# A minibinder against an Evtepia exonuclease domain-containing protein

The target is an exonuclease domain-containing protein from Evtepia, and the sequence used here may represent one domain of it. Its binding site spans helices and loops, where numerous arginines and lysines lie among polar, aromatic and proline residues.

Target sequence: MDVRDKQSLPLSANQHVDFVAIDFETATSDPNSACAVGLAFVVGLRVVATTHHLIQPPGNRYDQGNIHVHGIYPEDTEHAPDFLTVWQELHPLLAGKALIAHNARFDMSVIKASLAAYGDPYVRQYADFKYIDSIAMARDLVPGRKNLAACAQALAIPLTHHHNAECDAVACAQIAIACIQANHCLNLGEFCFSQPHIRIQEVADLALPVAPQPPSQRRKPRVSPAYRPPIRPKEIRPQVSFFDPKHPLYQKAVVFTGELSIDRREAMQRAVNVGAVIKTAVSRKTDFLVVGRQYDGPGGTATVSNKEEKARAILAEGKSNLCLLTEAEFFRLLQGSLHHTLPAEPRAAATKP

Starting sequence of the 93-residue minibinder: MTEFEKKLEIAKEKIYEALSDIKDSDGDPIIDVEQFIDGDESFFLIKANDFIILEVYVDEDGDIENLYPSKGSEGFDVDELKKRIDKVVRKYI

Here is the predicted structure of the unmutated complex.
């Protein structure tokens, strides 16, 4: 989806364009981490050309969350040009033209931070843009939430590949066009003149954002140790080289619910060390649901967890070997002191005792 | 589609509302929330100015199984964010 034939783009640097919608995808939470850019060129309230460019982010480094959002992998950008190379190619097409972006401070911070990494002269030379936020344009037409998808839906604009830079740039352009048309304006200039809340801003003036803090809750910057991601539940590894295949939890699917007397991660580690398979959801393939204490619901009464309700529904079907364990029974199974006769416990027919 | 998936969609909107007081220096809200399911796992991505700051994994009981801050979370009070999100997911899941 992110590959386009750039040789088919007919525009030249001096061709008239009313405005350009722009969208970036980023590889990490660093604004200097662009991995794709999409452009939509607008003439006469119509998108007349689009382009898409992959960009190699610094070190070709990606965070998994970013990959989940846009589907661009390090392999896709392994041989892509860096930001400056791509931007120098695009700048002649953009120079002197207004940029529109949805949540524009994001995209403009990507431009400014990426160029600043090469030095201030690059910012002055290649970030010489005026810009407008399409969220501000849509303020009066779109009630409620104004992210790209919400605006597109409210204005009946197709958004079939959200988080693709080219498709998102086109959607942004169409949102801007719809806003201009709904206000009975002939062009962007007339729209901006007629709409006093619209601010035409300059990238040169953009302060790179820091997270806002409530005025009464100012915090000093913290110097933190090097970031270490927490261990994901799927990544809990056995601390032993061999398992006893006769252990009652060996190769059994185990799910936990409620508060245990020990840290849940520690309980999971102990189960993995005897060969159990930890799952996060109850299914017909679950062998054991370990039921800890539930925190009080409203009014201080214990509540039955969704996992318990699902487990009881599965048991009511009569086709599962699922067994509900108390915490004490689980710890006895860890020690190997209970037999597999635990599934003979009464099936749950009512709410938790 | 499933009852759990319906609850996740509601929780997504309620997390957005619970974090909507977080604003930039111009007074504009900066937080957005996306929800994903990957195999057996369900999670929310918390974004600030479209940069991911937290991955929040939630089970069918409304418990936060894991919370993974990204580098973008530096400068945020992650413990406070966790508390607000936990309150929402316990209530709506």
């Amino acid at each position: 989806m992110d590959v386009r034939d750039k040789q088919s783009l007919p525009l030249s640097a001096n061709q008239h364009v009313d405005f350009v919608a722009i969208d970036f995808e980023t590889a990490t939470s660093d604004p200097n981490s662009a991995c794709a850019v999409g452009l939509a060129f607008v003439v006469g309230l119509r998108v007349v050309a689009t382009t898409h460019h992959l960009i190699q982010p610094p070190g070709n480094r990606y965070d998994q969350g970013n990959i989940h959002v846009h589907g661009i992998y390090p392999e896709d950008t392994e041989h892509a040009p860096d930001f400056l190379t791509v931007w120098q190619e695009l700048h002649p097409l953009l120079a002197g033209k207004a940029l529109i972006a949805h949540n524009a401070r994001f995209d403009m911070s990507v431009i400014k931070a990426s160029l600043a990494a090469y030095g201030d002269p690059y910012v002055r030379q290649y970030a010489d843009f005026k810009y407008i936020d399409s969220i501000a344009m849509a303020r009066d037409l779109v009630p409620g939430r104004k992210n790209l998808a919400a605006c597109a839906q409210a204005l009946a604009i197709p958004l079939t590949h959200h988080h693709n830079a080219e498709c998102d740039a086109v959607a942004c352009a169409q949102i801007a066009i719809a806003c201009i048309q709904a206000n009975h304006c002939l062009n962007l200039g007339e729209f901006c003149f007629s709409q006093p809340h619209i601010r035409i801003q300059e990238v040169a003036d953009l302060a790179l954002p820091v997270a806002p803090q409530p005025p009464s809750q100012r915090r000093k910057p913290r110097v933190s140790p090097a970031y270490r991601p927490p261990i994901r539940p799927k990544e809990i590894r056995p601390q032993v080289s061999f398992f006893d295949p006769k252990h009652p939890l060996y190769q059994k699917a185990v799910v936990f619910t409620g508060e245990l007397s020990i840290d849940r991660r520690e309980a999971m580690q102990r189960a993995v060390n005897v060969g159990a398979v930890i799952k996060t959801a109850v299914s017909r393939k679950t062998d054991f649901l370990v039921v800890g204490r539930q925190y009080d619901g409203p009014g201080g009464t214990a509540t039955v967890s969704n996992k318990e309700e699902k487990a009881r529904a599965i048991l009511a079907e009569g086709k599962s070997n699922l067994c509900l364990l108390t915490e004490a029974e689980f710890f006895r199974l860890l020690q190997g002191s209970l037999h597999h006769t635990l599934p003979a416990e009464p099936r749950a027919a009512a709410t938790k005792p | 589609m499933t009852e759990f998936e319906k609850k996740l969609e509601i929780a997504k909107e309620k997390i957005y509302e619970a974090l909507s007081d977080i604003k930039d220096s111009d007074g504009d809200p900066i937080i957005d929330v996306e929800q994903f399911i990957d195999g057996d796992e369900s999670f929310f991505l918390i974004k600030a100015n479209d940069f991911i700051i937290l991955e929040v994994y939630v089970d069918e009981d409304g418990d936060i199984e894991n919370l993974y801050p990204s580098k973008g979370s530096e400068g945020f009070d992650v413990d406070e964010l966790k508390k607000r999100i936990d309150k929402v997911v316990r209530k709506y899941i």

All structures and outcomes here are computed predictions, untested by experiment. Each variant adds one mutation to the best design so far, called the incumbent.

## The first helix

Judged against the starting design, Tyr16→Arg confers diminished predicted binding. Tyr16, in the binder's first helix, rests against target Arg145. An arginine would put positive charge beside that positive side chain, but the variant cannot be placed reliably on the target, so repulsion is only a possible explanation. Tyrosine stays.

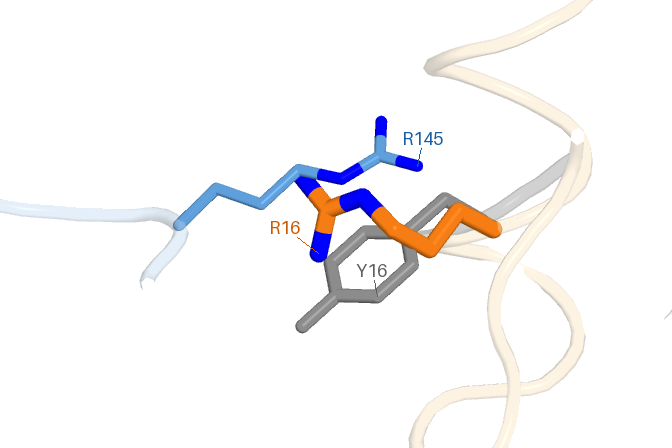
Tyr16→Arg is overlaid on the earlier design's pose, with the old side chain in gray, the new one in orange and target Arg145 in blue. Here and below, any dashes link polar atoms that lie close in one sampled model; the description keeps to bonds found in a majority of the models.

The Glu13→Ala variant is predicted to bind less strongly. Glu13, on the same helix, forms a salt bridge with target Arg145, which alanine's methyl group cannot do. Losing that charge pair is a plausible cause, although this variant's placement is also uncertain. The starting design remains the incumbent.

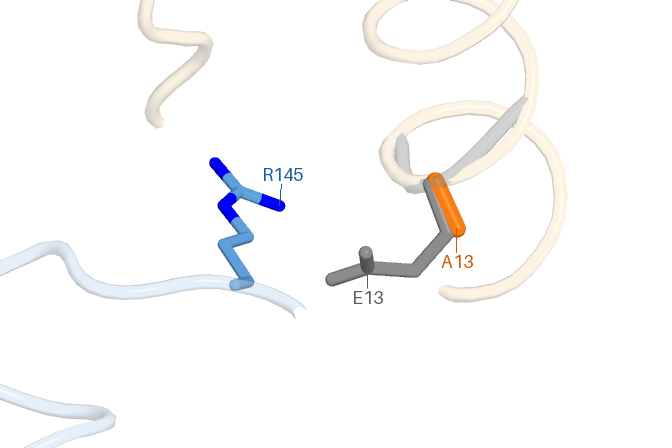
Glu13→Ala is overlaid on the earlier design's pose beside target Arg145.

## The fourth strand and the loop before the third

For Glu65→Val, the prediction is greatly improved binding. Glu65, on the binder's fourth strand, pairs with target Arg264, whereas valine only grazes target Lys279, Thr280 and Ala281. The binder shifts: its Asp59 leaves target Arg264, and both Asp59 and Asp61 form salt bridges with target Lys285. Valine suits strands, but given its light contact, the gain may come mostly from this repositioning. The variant becomes the incumbent.

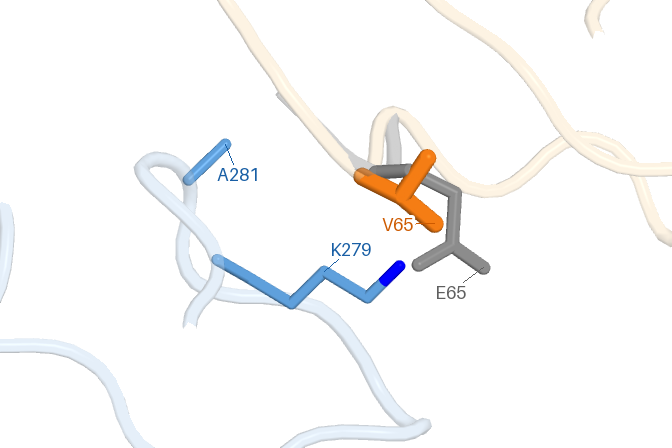
Glu65→Val is shown near target Lys279 and Ala281, with the old binder overlaid on the new pose.

If you make Asn49→Gln in this binder, predicted binding goes up. The loop asparagine only brushes target Asn103 and Phe106, while the longer glutamine hydrogen-bonds to the backbone of target Gln213. Elsewhere, binder Ile22 settles against target Pro215 and binder Asp26 pairs with target Arg139, although binder Phe51 and Ile52 lose some packing. Either the extra reach or these wider adjustments could supply the benefit. Gln49 is carried forward with Val65.

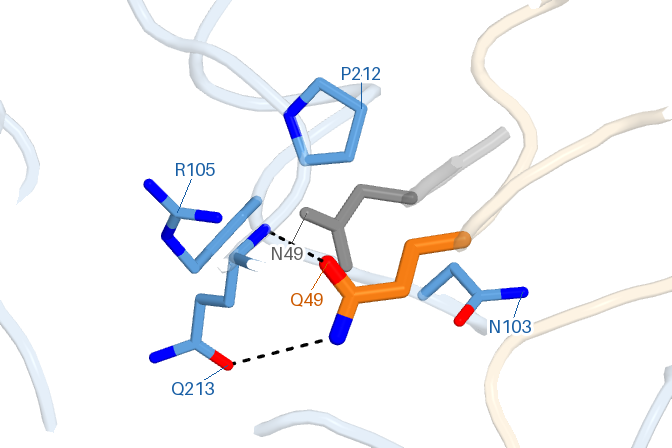
Asn49→Gln is shown with target Asn103, Arg105, Pro212 and Gln213.

The binder carrying Asp50→Asn roughly matches the incumbent in modelled binding. Both side chains lie against target Asn103 and Phe106. The neutral amide removes a negative charge near target Asp107, but the hydrogen bond to Asn103 disappears too. These effects may offset each other, and the loop keeps Asp50.

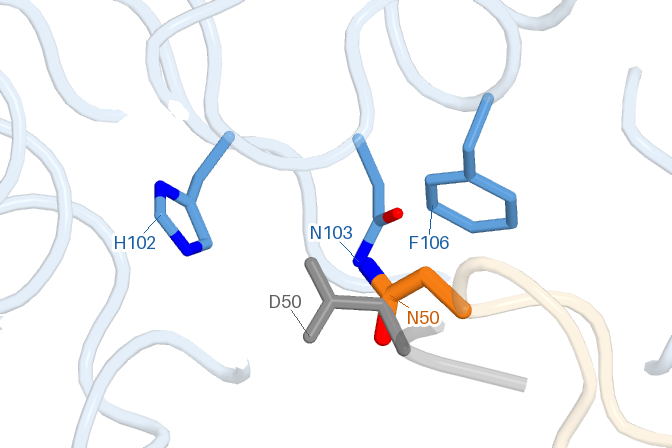
Asp50→Asn is shown with target His102, Asn103 and Phe106.

## From the first helix to the first strand

Judged against the present incumbent, Tyr16→Arg confers greatly diminished predicted binding. In this background the new arginine can be located, and it lies against target Arg145, while binder Glu13 loses its salt bridge to that residue. An aromatic ring can pack beside arginine without a charge penalty, so repulsion is a reasonable reading of both tests of this mutation. Tyr16 is retained.

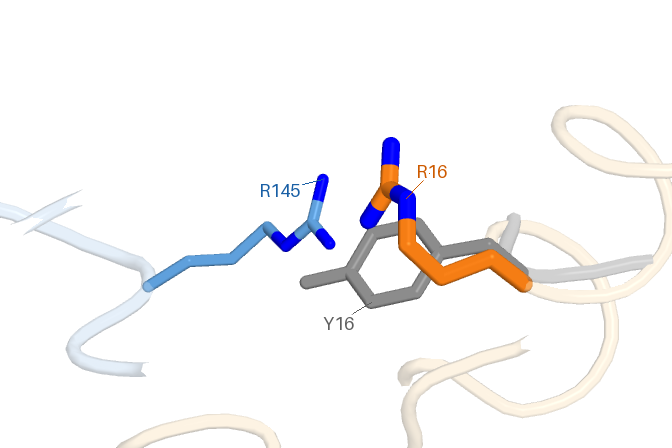
Tyr16→Arg is shown beside target Arg145, with the old binder overlaid on the new pose.

The Asp38→Gln variant is expected to bind much less strongly. Asp38, on the binder's first strand, both hydrogen-bonds to target His68 and nestles against it. Glutamine keeps a hydrogen bond but loses the packing, and the binder shifts, separating its Ile22 from target Pro215 and its Asp26 from target Arg199. The short, charged side chain may hold an alignment on which distant contacts depend, though length and charge change together here. Asp38 stays.

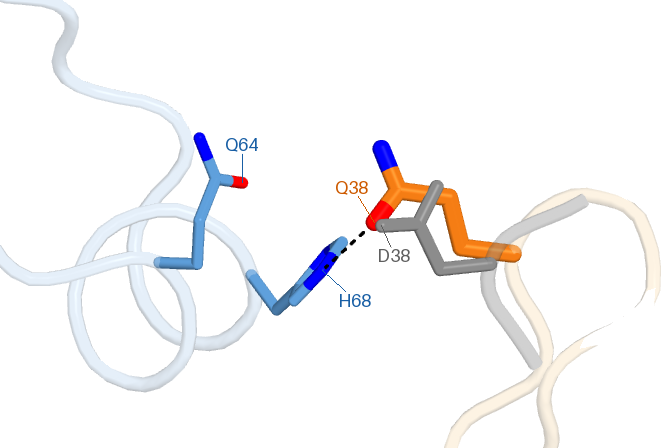
Asp38→Gln is shown with target Gln64 and His68, with the old binder overlaid on the new pose.

For Asp28→Glu, computed binding is weakened relative to the incumbent. From its binder loop, Asp28 forms salt bridges with target Arg139 and Lys146. Glutamate holds only Lys146, and in the shifted complex binder Asp26 also loses Arg139. Since the charge is unchanged, the extra methylene probably fits less well between these basic residues. The mutation is dropped.

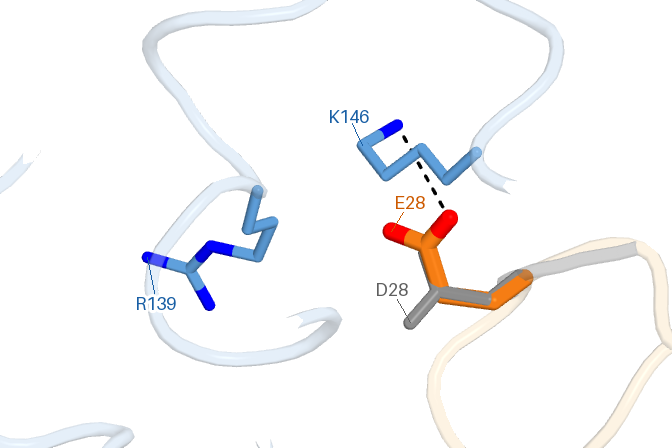
Asp28→Glu is shown with target Arg139 and Lys146, with the old binder overlaid on the new pose.

If you make Asp26→Glu in the same loop, predicted binding stays about level. Aspartate forms salt bridges with target Arg139 and Arg199, whereas glutamate merely leans on Arg139. The binder moves and gives up other charge pairs, while its Asp38 gains a salt bridge with target Arg232. That may partly compensate, but the contacts do not fully explain the tolerance. The incumbent keeps Asp26.

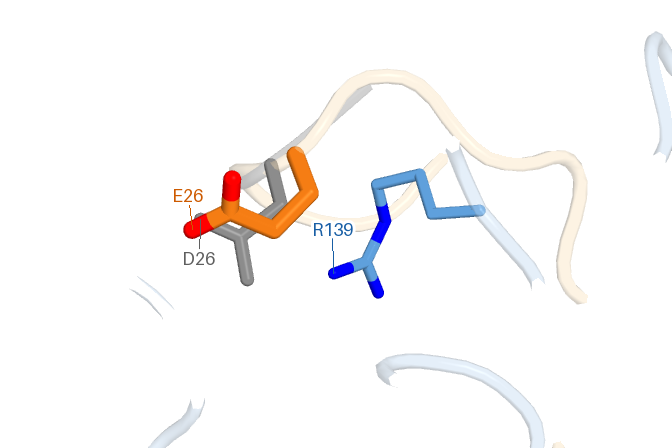
Asp26→Glu is shown beside target Arg139, with the old binder overlaid on the new pose.

## The second helix and the interface loops

The binder carrying Lys82→Glu outperforms the incumbent in predicted binding. Lys82, in the binder's second helix, sits close to the like charge of target Lys310. Glutamate forms a salt bridge with that lysine and a hydrogen bond to target Asn306. Turning repulsion into attraction is the likely benefit, perhaps helped by new contacts elsewhere, such as binder Tyr68 against target Thr280. Glu82 joins Val65 and Gln49 in the incumbent.

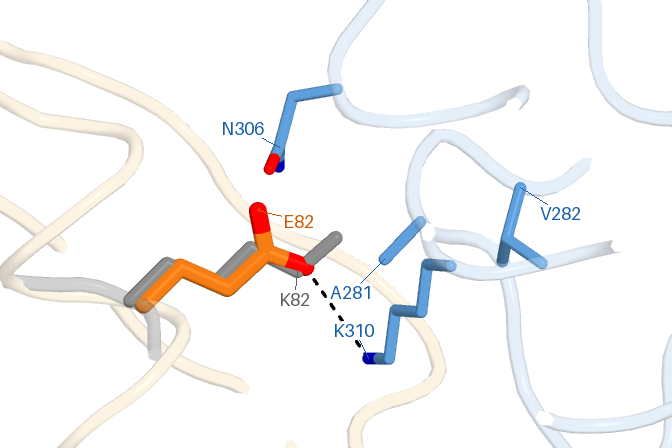
Lys82→Glu is shown with target Ala281, Val282, Asn306 and Lys310.

Judged against this new incumbent, Lys83→His confers essentially no change in modelled binding. Binder Lys83 pairs with target Glu309, while histidine finds no lasting partner. That salt bridge may contribute little, or a new one between binder Asp32 and target Arg145 may make up for it. Lys83 is kept.

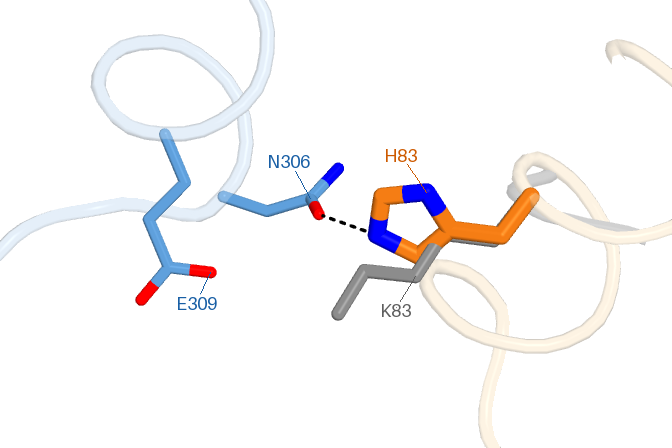
Lys83→His is shown with target Asn306 and Glu309.

The Gln49→Leu variant is predicted to bind about as strongly as the incumbent. Leucine gives up the hydrogen bond to the backbone of target Gln213 and lies against target Asn103, while binder Ile22 and Phe76 gain packing with target Gln217. The hydrogen bond therefore seems replaceable, and glutamine's earlier advantage over asparagine may reflect size or shape. Gln49 remains.

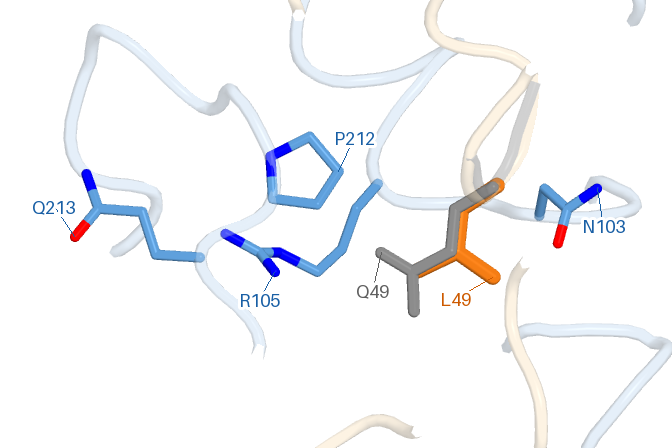
Gln49→Leu is shown with target Asn103, Arg105, Pro212 and Gln213.

For Asp24→Asn, expected binding is essentially unchanged. This binder loop residue skims target Gln213 as aspartate and target Pro215 as asparagine, so its charge probably matters little. Binder Asp26 and Asp28 also lose their salt bridges to target Arg139 without evident cost, a caution against treating every charge pair as essential. The mutation is not carried forward.

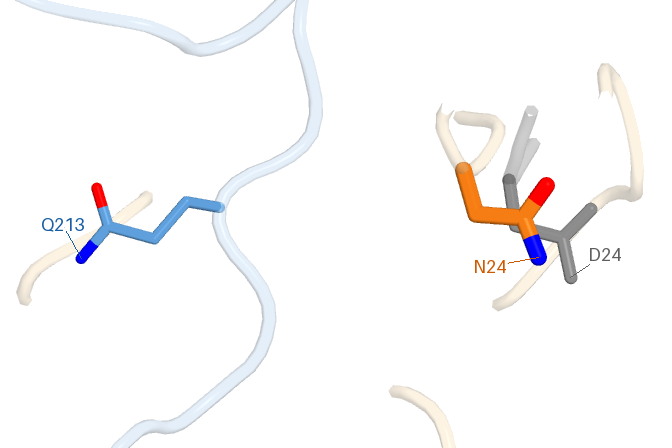
Asp24→Asn is shown near target Gln213.

If you make Arg90→Lys in the binder's second helix, predicted binding hardly moves. Arginine pairs with target Glu317 but also presses against the positive target Arg284. Lysine makes no persistent contact, so an attraction and a repulsion vanish together and may cancel. Arg90 stays.

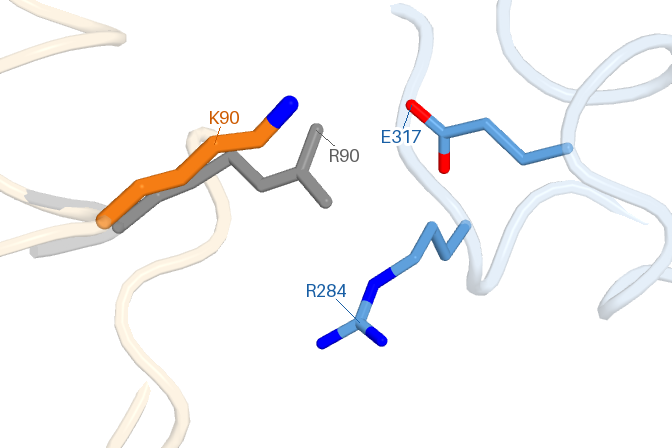
Arg90→Lys is shown with target Arg284 and Glu317.

## What the target wants from a binder

The best design combines Glu65→Val, Asn49→Gln and Lys82→Glu. Its interface is modelled with confidence, and it is predicted to bind far better than the start.

Final sequence: MTEFEKKLEIAKEKIYEALSDIKDSDGDPIIDVEQFIDGDESFFLIKAQDFIILEVYVDEDGDIVNLYPSKGSEGFDVDELEKRIDKVVRKYI

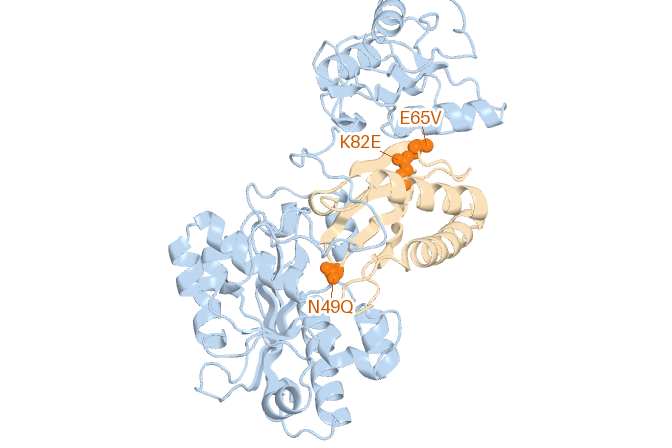
The whole final complex is shown with the target in pale blue, the binder in pale orange and the side chains that differ from the start as orange spheres.

The predictions favor acidic binder residues facing the target's basic ones: Glu13 at target Arg145, Asp28 between target Arg139 and Lys146, and Glu82 at target Lys310. They also favor aromatic Tyr16 against target Arg145, short, acidic Asp38 against target His68, and a small, nonpolar valine at binder position 65, whose backbone hydrogen-bonds to that of target Ala281 in the final model. Binder Phe36, Phe43, Phe51 and Tyr68 supply aromatic packing, although no variant tests them.

Binder position 49 accepts glutamine or leucine, and positions 24, 26, 50, 83 and 90 tolerate the substitutions tried. The predictions disfavor positive charge at positions 16 and 82, removal of the acid at 13, and the longer replacements tried at 28 and 38. Complementary charge is thus a useful guide on this surface, provided the side chain also has a length that fits.